Mutating a nanobody against a bacterial HTH domain protein

The target is a bacterial helix-turn-helix (HTH) domain protein, and the sequence here may be just one domain of it. The site combines a largely hydrophobic helical surface with neighbouring loops and a strand whose backbone is available for hydrogen bonding. The binder is a 126-residue nanobody (VHH).

Target sequence: MKNNRLFKILYYILEKGKVTANELSDKFEVSVRTIYRDIDSISSTGIPIYTTQGKSGGIEIAKEFVLNKSLLTENEKKTDTGST

Starting nanobody: EVQLVESGGGLVQPGGSLRLSCAASGRTSGILLMAWYRQAPGKGRELVAGIMRLDIISYADSVKGRFTISRDNAKNTLYLQMNSLRPEDTAVYYCVALALTPVSPGSPRRRLYFYWGQGTLVTVSS

Modelled complex:
Amino acid sequence: MKNNRLFKILYYILEKGKVTANELSDKFEVSVRTIYRDIDSISSTGIPIYTTQGKSGGIEIAKEFVLNKSLLTENEKKTDTGST
Amino acid sequence: EVQLVESGGGLVQPGGSLRLSCAASGRTSGILLMAWYRQAPGKGRELVAGIMRLDIISYADSVKGRFTISRDNAKNTLYLQMNSLRPEDTAVYYCVALALTPVSPGSPRRRLYFYWGQGTLVTVSS
Repeated sequence: MKNNRLFKILYYILEKGKVTANELSDKFEVSVRTIYRDIDSISSTGIPIYTTQGKSGGIEIAKEFVLNKSLLTENEKKTDTGST
Repeated sequence: EVQLVESGGGLVQPGGSLRLSCAASGRTSGILLMAWYRQAPGKGRELVAGIMRLDIISYADSVKGRFTISRDNAKNTLYLQMNSLRPEDTAVYYCVALALTPVSPGSPRRRLYFYWGQGTLVTVSS
């Protein structure tokens, strides 16, 4: 397994912010399909990495993450104001 | 909110071995990745070895086959077994953790942040 590539991809994204799959494909000399597989592998560890498809698509790591957001409903808006 | 304390550095002869330890404390449940970095005199920091969840492990080419990273989740402790040490391994070794931590006390919002220990010196010399 080429685990060095997974860690290097993560490090690169953390320093660059948003990157494209083509950019990673060129840098690490693997297919775009392999890049997406690598991103899925990193994401499975709990690191909040996102991909977006289409013309403005990219790969980035969310710097802020709201834990348990699904527990907040429209009926609980006073508690969901985020003022704490 | 994560504190990392390294230990196990010292003076060792070429060909010798050392085992570094990094004890993590504080909000350790948010740790996603731990790693060892090193910085030789007059040089930049370089990744030595890293471990993500699901035991995804990476080594720098210069240490592969000689160093072994491991962790004990019950003790929140990261280890680096360094064998066949060479003078070029001389450096301050830092423990690093990537963790999701609250942006402020009591907040449900989390931030992804790197935490660094103070380092432990390894000297490989005759």

Numbering runs sequentially along each chain and follows no antibody scheme. All structures and binding effects below come from computation, and none has been measured.

In the starting model, the nanobody's CDR1 puts Leu33 against target Phe7, and Leu32 against target Gly46 and Ile47. From CDR2, Met52 sits among target Leu6, Phe7, Leu10 and Thr45. CDR3 runs along target residues 63 to 67, making backbone hydrogen bonds and salt bridges. Each mutant is built on, and compared with, the current lead, meaning the best design so far. Mutations are always in the nanobody.

1. Introduce Ser58Tyr/Pro108Leu/Arg110Gly and what you get is an improvement in predicted binding. In CDR2, Ser58 touches target Asn4 and Phe7 and hydrogen bonds to Asn4. Tyrosine gives up that bond, keeps both contacts and also reaches target Lys8. In CDR3, positions 108 and 110 keep their backbone bonds to target Leu67 and Phe65 respectively, although glycine loses the arginine's packing against Phe65. Framework Tyr37 also gains packing and a hydrogen bond with target Tyr11. A broad ring at 58 plausibly covers the helix better, but the three mutations arrive together, so none can claim the credit. This mutant becomes the current lead.

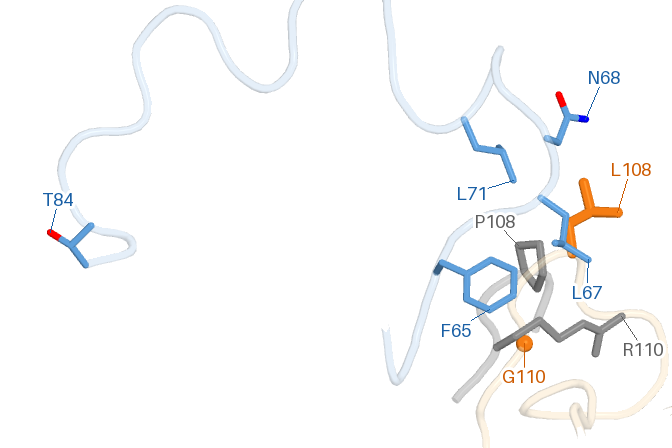
Pro108Leu and Arg110Gly, with old side chains in gray, new ones in orange, and target residues including Phe65, Leu67 and Asn68 in blue. These views use one predicted model apiece and draw its polar contacts as dashes; the text counts only contacts that most of the models share.

2. With Arg111Trp, the modelled complex seems about as tightly bound as before. Arg111, in CDR3, only grazes target Lys63 and Glu64 in the current lead, whereas tryptophan lies against target Val66. The pose shifts, and nanobody Leu100 meets target Pro48. Nanobody Gly110 swaps its backbone bond with target Phe65 for bonds with Glu64 and Val66, while Leu108 loses its bond to target Leu67. The gains and losses may simply cancel. Arg111 stays.

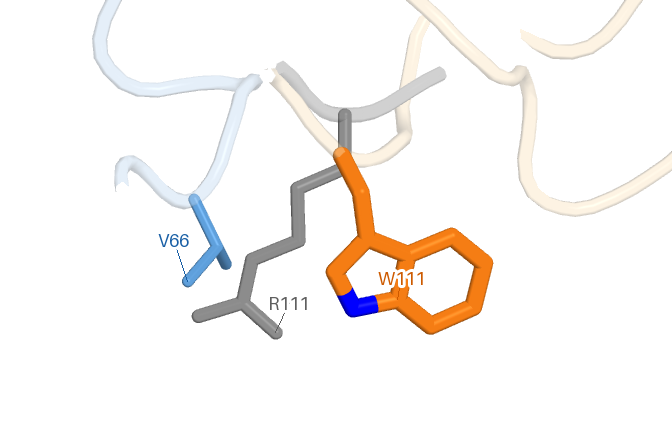
Arg111Trp beside target Val66, with the old binder laid onto the new pose.

3. Once Leu108Gly is made, the binder is predicted to grip the target about as tightly as the current lead does. Leu108 makes a backbone hydrogen bond with target Leu67, and glycine has no lasting contact at all. That suggests neither the leucine side chain nor this particular bond contributes much. The mutation is not kept.

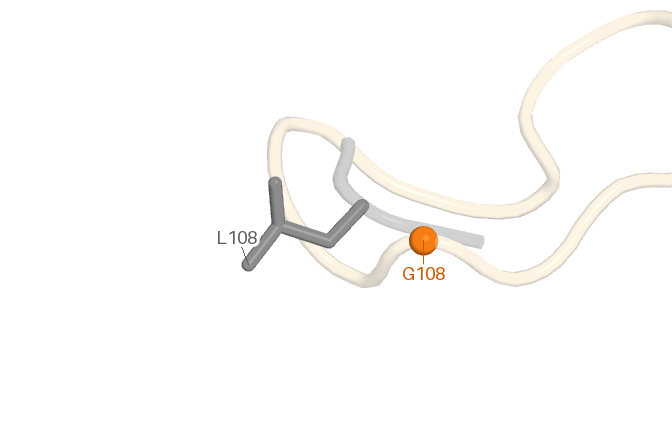
Leu108Gly, with the old binder laid onto the new pose and no target residue near enough to draw.

4. With Leu33Tyr in place, predicted binding falls sharply. Leu33, in CDR1, rests against target Phe7. Tyrosine keeps that contact and adds packing and a hydrogen bond with target Tyr11, while nanobody Tyr58 loses touch with target Lys8. The contacts alone don't explain so large a drop. One possibility is that a rigid, polar-tipped ring fits poorly in a space suited to leucine. Leu33 stays.

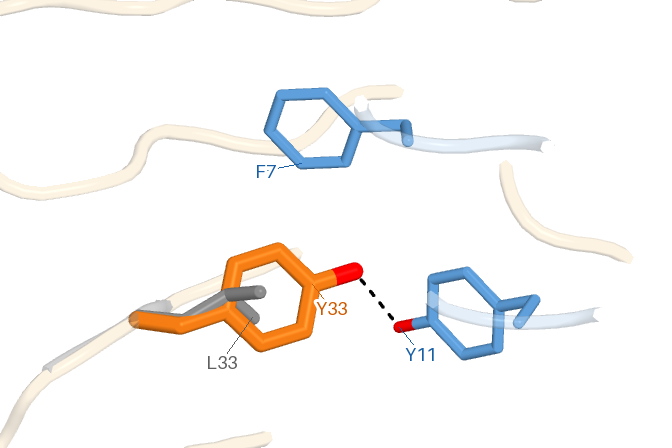
Leu33Tyr with target Phe7 and Tyr11, the old binder overlaid on the new pose.

5. The binder bearing Leu108Asn performs like the current lead in the prediction. Asparagine makes the same backbone bond with target Leu67 that leucine does. A main-chain bond needs no particular side chain, which is probably why a polar residue can replace a greasy one here. The current lead is unchanged.

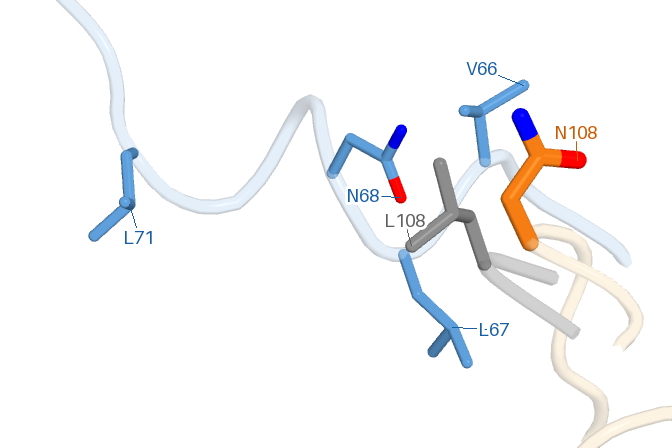
Leu108Asn near target Val66, Leu67, Asn68 and Leu71.

6. What Leu33Phe produces is weaker predicted binding. The ring settles against target Leu10 and Tyr11 and gives up leucine's contact with target Phe7. Phenylalanine has no hydroxyl, so tyrosine's polar tip cannot be the whole problem at this position. The likelier reading is that shape matters as well as hydrophobicity, with a smaller, branched side chain fitting best. Leu33 is retained.

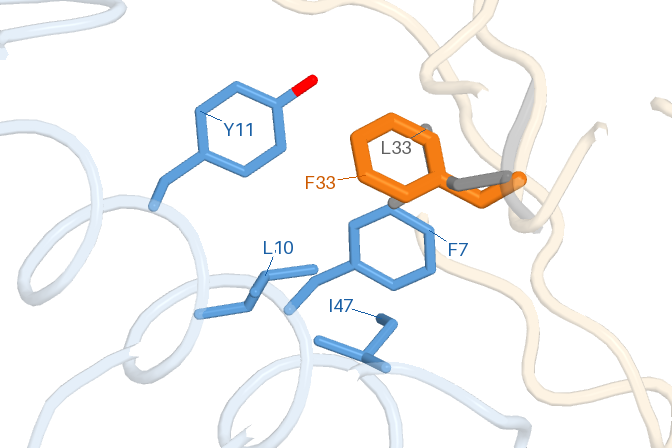
Leu33Phe among target Phe7, Leu10, Tyr11 and Ile47, with the old binder laid onto the new pose.

7. Introduce Arg53Tyr/Leu54Tyr/Leu108Ile and you get a steep decline in computed binding. In CDR2, Tyr53 touches target Thr45 just as arginine does, but Tyr54 loses leucine's hold on target Ser44 and Thr45. Ile108 keeps the backbone bond to target Leu67, and framework Tyr37 stops packing against target Tyr11. Given the tolerance seen so far at 108, suspicion falls on the CDR2 pair, especially the bulkier ring at 54, though neither is tested alone. All three mutations are dropped.

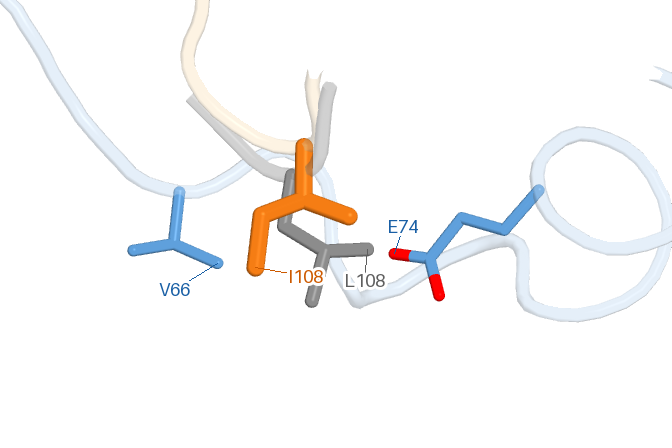
Leu108Ile with target Val66 and Glu74, the old binder overlaid on the new pose.

8. With Leu108Pro, the modelled complex seems more tightly bound. This restores the starting residue, which now only brushes target Glu64 and Phe65 and lacks leucine's backbone bond to target Leu67. The pose shifts, and nanobody Gly110 loses its bond to target Phe65. Further away, nanobody Tyr37, Arg45 and Tyr59 pick up target Leu71, Glu74 and Met1, respectively. Since proline touches so little, it may act by restricting the shape of CDR3 in a way that leucine, glycine and asparagine cannot. This becomes the current lead, carrying Ser58Tyr/Arg110Gly forward.

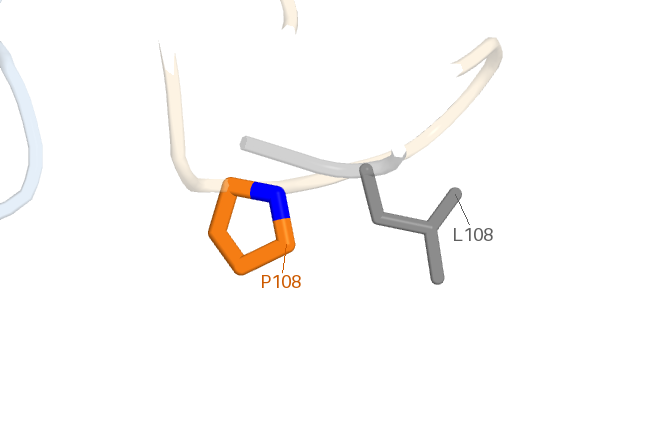
Leu108Pro, with the old binder laid onto the new pose and no target residue within drawing range.

9. Once Tyr58His is made, the binder is expected to grip the target more loosely than the current lead does. Histidine keeps tyrosine's contacts with target Asn4 and Phe7 and even adds a hydrogen bond to Asn4. However, nanobody Arg45, Leu47 and Tyr59 lose target Glu74, Tyr11 and Met1, respectively. Serine also offers a bond to Asn4, so the larger ring appears more useful here than that polar contact. Tyr58 stays.

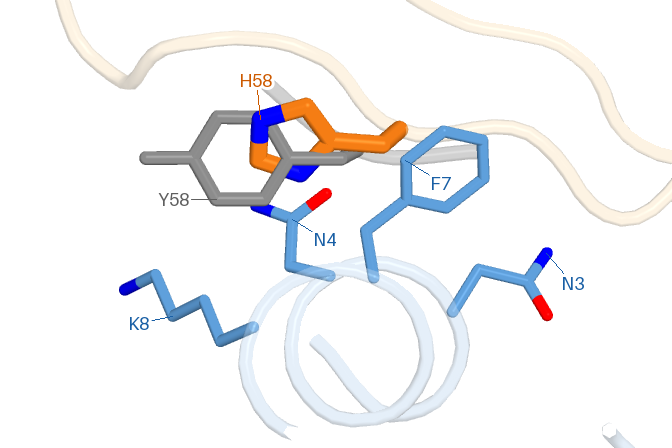
Tyr58His beside target Asn3, Asn4, Phe7 and Lys8.

10. With Leu100Arg in place, computed binding falls. Leu100, in CDR3, sits on a nonpolar patch formed by target Pro48 and Phe65, where arginine finds no stable partner. Nanobody Gly110 loses the backbone bonds it makes with target Glu64 and Val66 in the current lead, and Leu112 trades target Ile61 for Phe65. A charged group is costly to bury, and keeping it out of this patch may disturb the neighbouring strand pairing. The mutation is discarded.

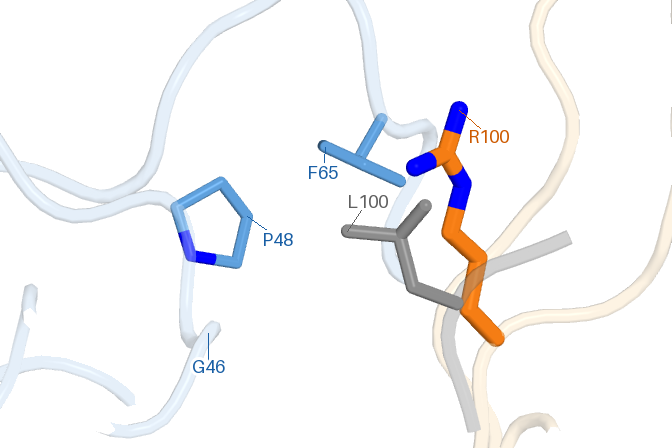
Leu100Arg near target Gly46, Pro48 and Phe65.

11. The binder bearing Phe114Val is predicted to underperform the current lead by a wide margin. Phe114, late in CDR3, lies among target Tyr11, Leu14 and Leu71 and has a backbone hydrogen bond to target Asn68. Valine holds none of these contacts. The pose shifts, and nanobody Tyr37, Tyr59 and Gly110 lose their links to target Leu71, Met1 and Glu64, respectively. Valine is presumably too short to span this hydrophobic cluster. Phe114 stays.

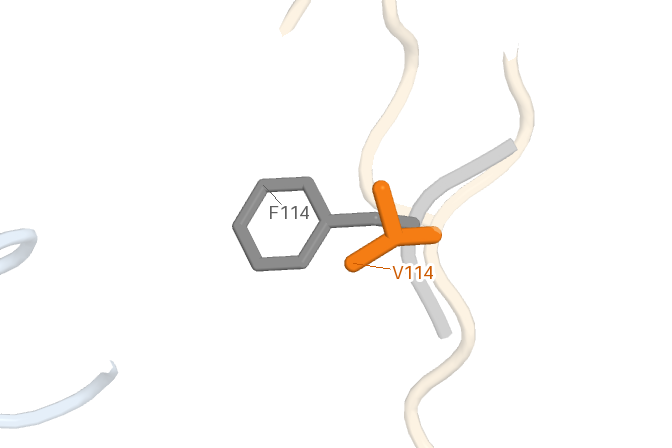
Phe114Val, with the old binder laid onto the new pose and no target residue close enough to show.

12. What Ile56Glu produces is much weaker predicted binding. Ile56, in CDR2, covers target Asn3, Leu6 and Phe7, and glutamate retains only Leu6. The binder moves, with framework Tyr37, Arg45 and Leu47 coming away from target Leu71, Glu74 and Tyr11, respectively. A carboxylate is probably a poor match for this mostly greasy stretch of helix. Ile56 is retained.

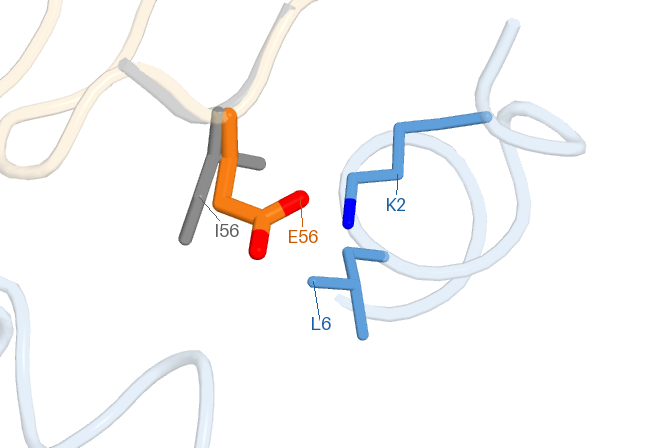
Ile56Glu with target Lys2 and Leu6, the old binder overlaid on the new pose.

13. Introduce Ile56Trp/Leu112Trp/Tyr113Leu and the result is a large decline in predicted binding. In the current lead, Ile56 covers target Asn3, Leu6 and Phe7. In CDR3, Leu112 nestles among target Pro48, Ile61 and Leu67 while bonding to the backbone of target Val66, and Tyr113 lies along target Val66, Leu67 and Asn68. The mutant cannot be placed reliably on the target, so its contacts are unknown. The tryptophans may overfill their spaces, but no single mutation can be blamed. None is kept.

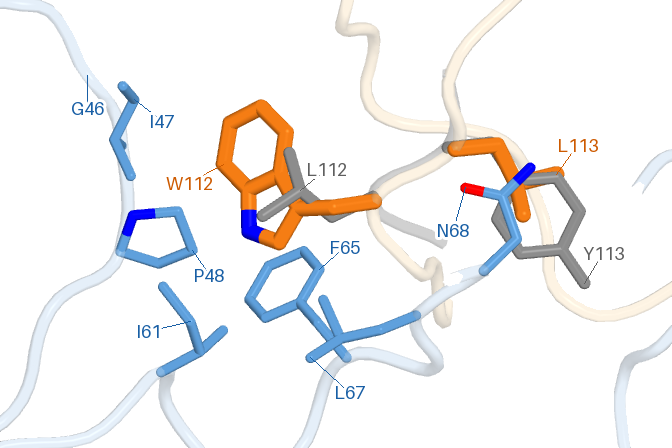
Leu112Trp and Tyr113Leu laid onto the earlier design's pose, with target residues including Pro48, Ile61, Phe65, Leu67 and Asn68.

14. With Leu33Arg, the modelled complex seems far more loosely bound. Leucine's partner is target Phe7, but the arginine mutant yields no trustworthy pose from which to read new contacts. A long, charged side chain probably suits this nonpolar surface badly. Together with the two aromatic mutants, this points to a need for a compact aliphatic residue. Leu33 stays.

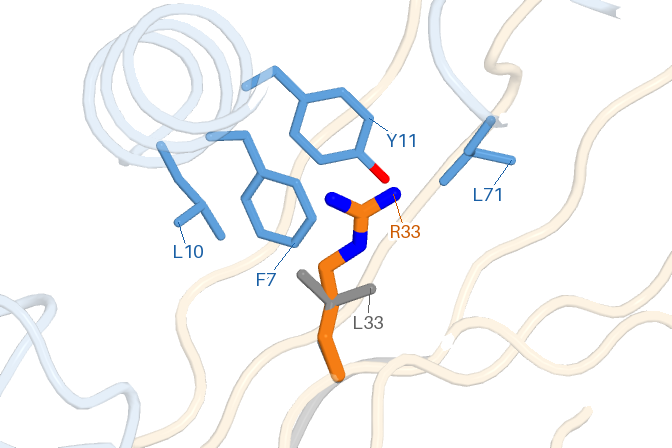
Leu33Arg laid onto the earlier design's pose, beside target Phe7, Leu10, Tyr11 and Leu71.

15. Once Phe114Leu is made, the binder is predicted to grip the target far more loosely than the current lead does. Leucine keeps none of the phenylalanine's contacts with target Tyr11, Leu14, Asn68 and Leu71. In the shifted pose, nanobody Pro102 touches target Leu67, and Pro108 and Gly110 form backbone bonds with target Leu67 and Phe65. Meanwhile nanobody Tyr37, Arg45 and Tyr59 lose target Leu71, Glu74 and Met1. As valine also fares badly, the reach and flat face of the ring seem to matter beyond hydrophobicity alone. Phe114 is retained.

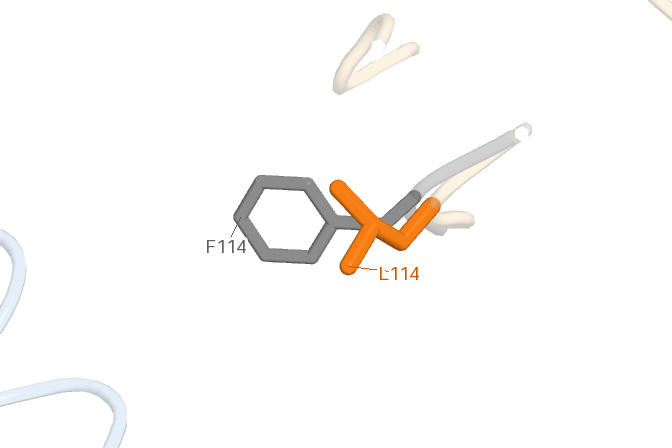
Phe114Leu, with the old binder overlaid on the new pose and no target residue near enough to draw.

16. With Leu100Phe in place, predicted binding stays about level. Phenylalanine keeps leucine's contact with target Phe65 and exchanges target Pro48 for Leu67. The pose shifts: nanobody Arg109 forms a salt bridge with target Glu64, Arg111 touches that same glutamate, and Gly110 bonds to the backbone of target Phe65. Nanobody Tyr37, Arg45 and Tyr59 lose target Leu71, Glu74 and Met1, so those contacts appear replaceable. Position 100 seems to accept either nonpolar shape. The current lead is unchanged.

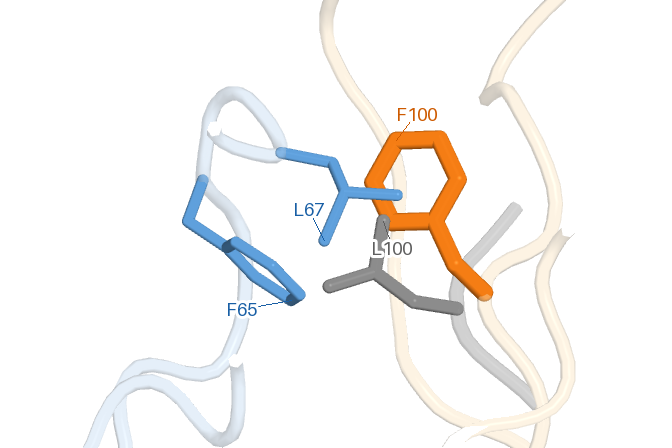
Leu100Phe with target Phe65 and Leu67, the old binder laid onto the new pose.

The best design overall is mutant 8, which differs from the start only by Ser58Tyr/Arg110Gly. It is predicted to bind far better than the starting nanobody, with moderate confidence in the modelled interface.

Final nanobody: EVQLVESGGGLVQPGGSLRLSCAASGRTSGILLMAWYRQAPGKGRELVAGIMRLDIIYYADSVKGRFTISRDNAKNTLYLQMNSLRPEDTAVYYCVALALTPVSPGSPRGRLYFYWGQGTLVTVSS

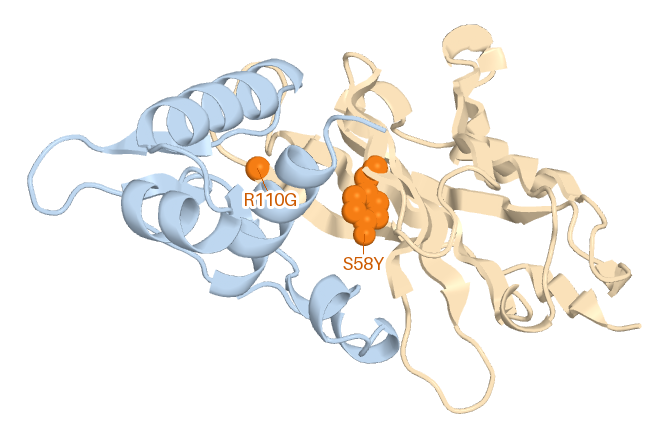
The whole final complex, with the target in pale blue, the binder in pale orange, and the positions changed by Ser58Tyr/Arg110Gly as orange spheres.

So what does this target want? On the helical face around target Leu6, Phe7 and Leu10, the predictions favor closely fitting nonpolar side chains: leucine at nanobody position 33 and isoleucine at 56, beside the untested Met52. They prefer tyrosine to histidine at 58, and strongly favor phenylalanine at 114 to bridge target Tyr11, Leu14 and Leu71.

Along the target's strand, they favor backbone pairing through nanobody Gly110 and Leu112, with proline at 108 and leucine or phenylalanine at 100. Position 111 accepts either arginine or tryptophan. Nanobody Arg53, Leu54, Gly110, Leu112 and Tyr113 are sensible to keep, although the evidence for each comes only from combined mutations.

The predictions argue against arginine at 33 or 100, glutamate at 56, aromatic rings at 33 and smaller aliphatic residues at 114. They also give little reason to trade a well-fitting side chain for an extra hydrogen bond, since the mutants that gain one at 33 and 58 both lose predicted binding.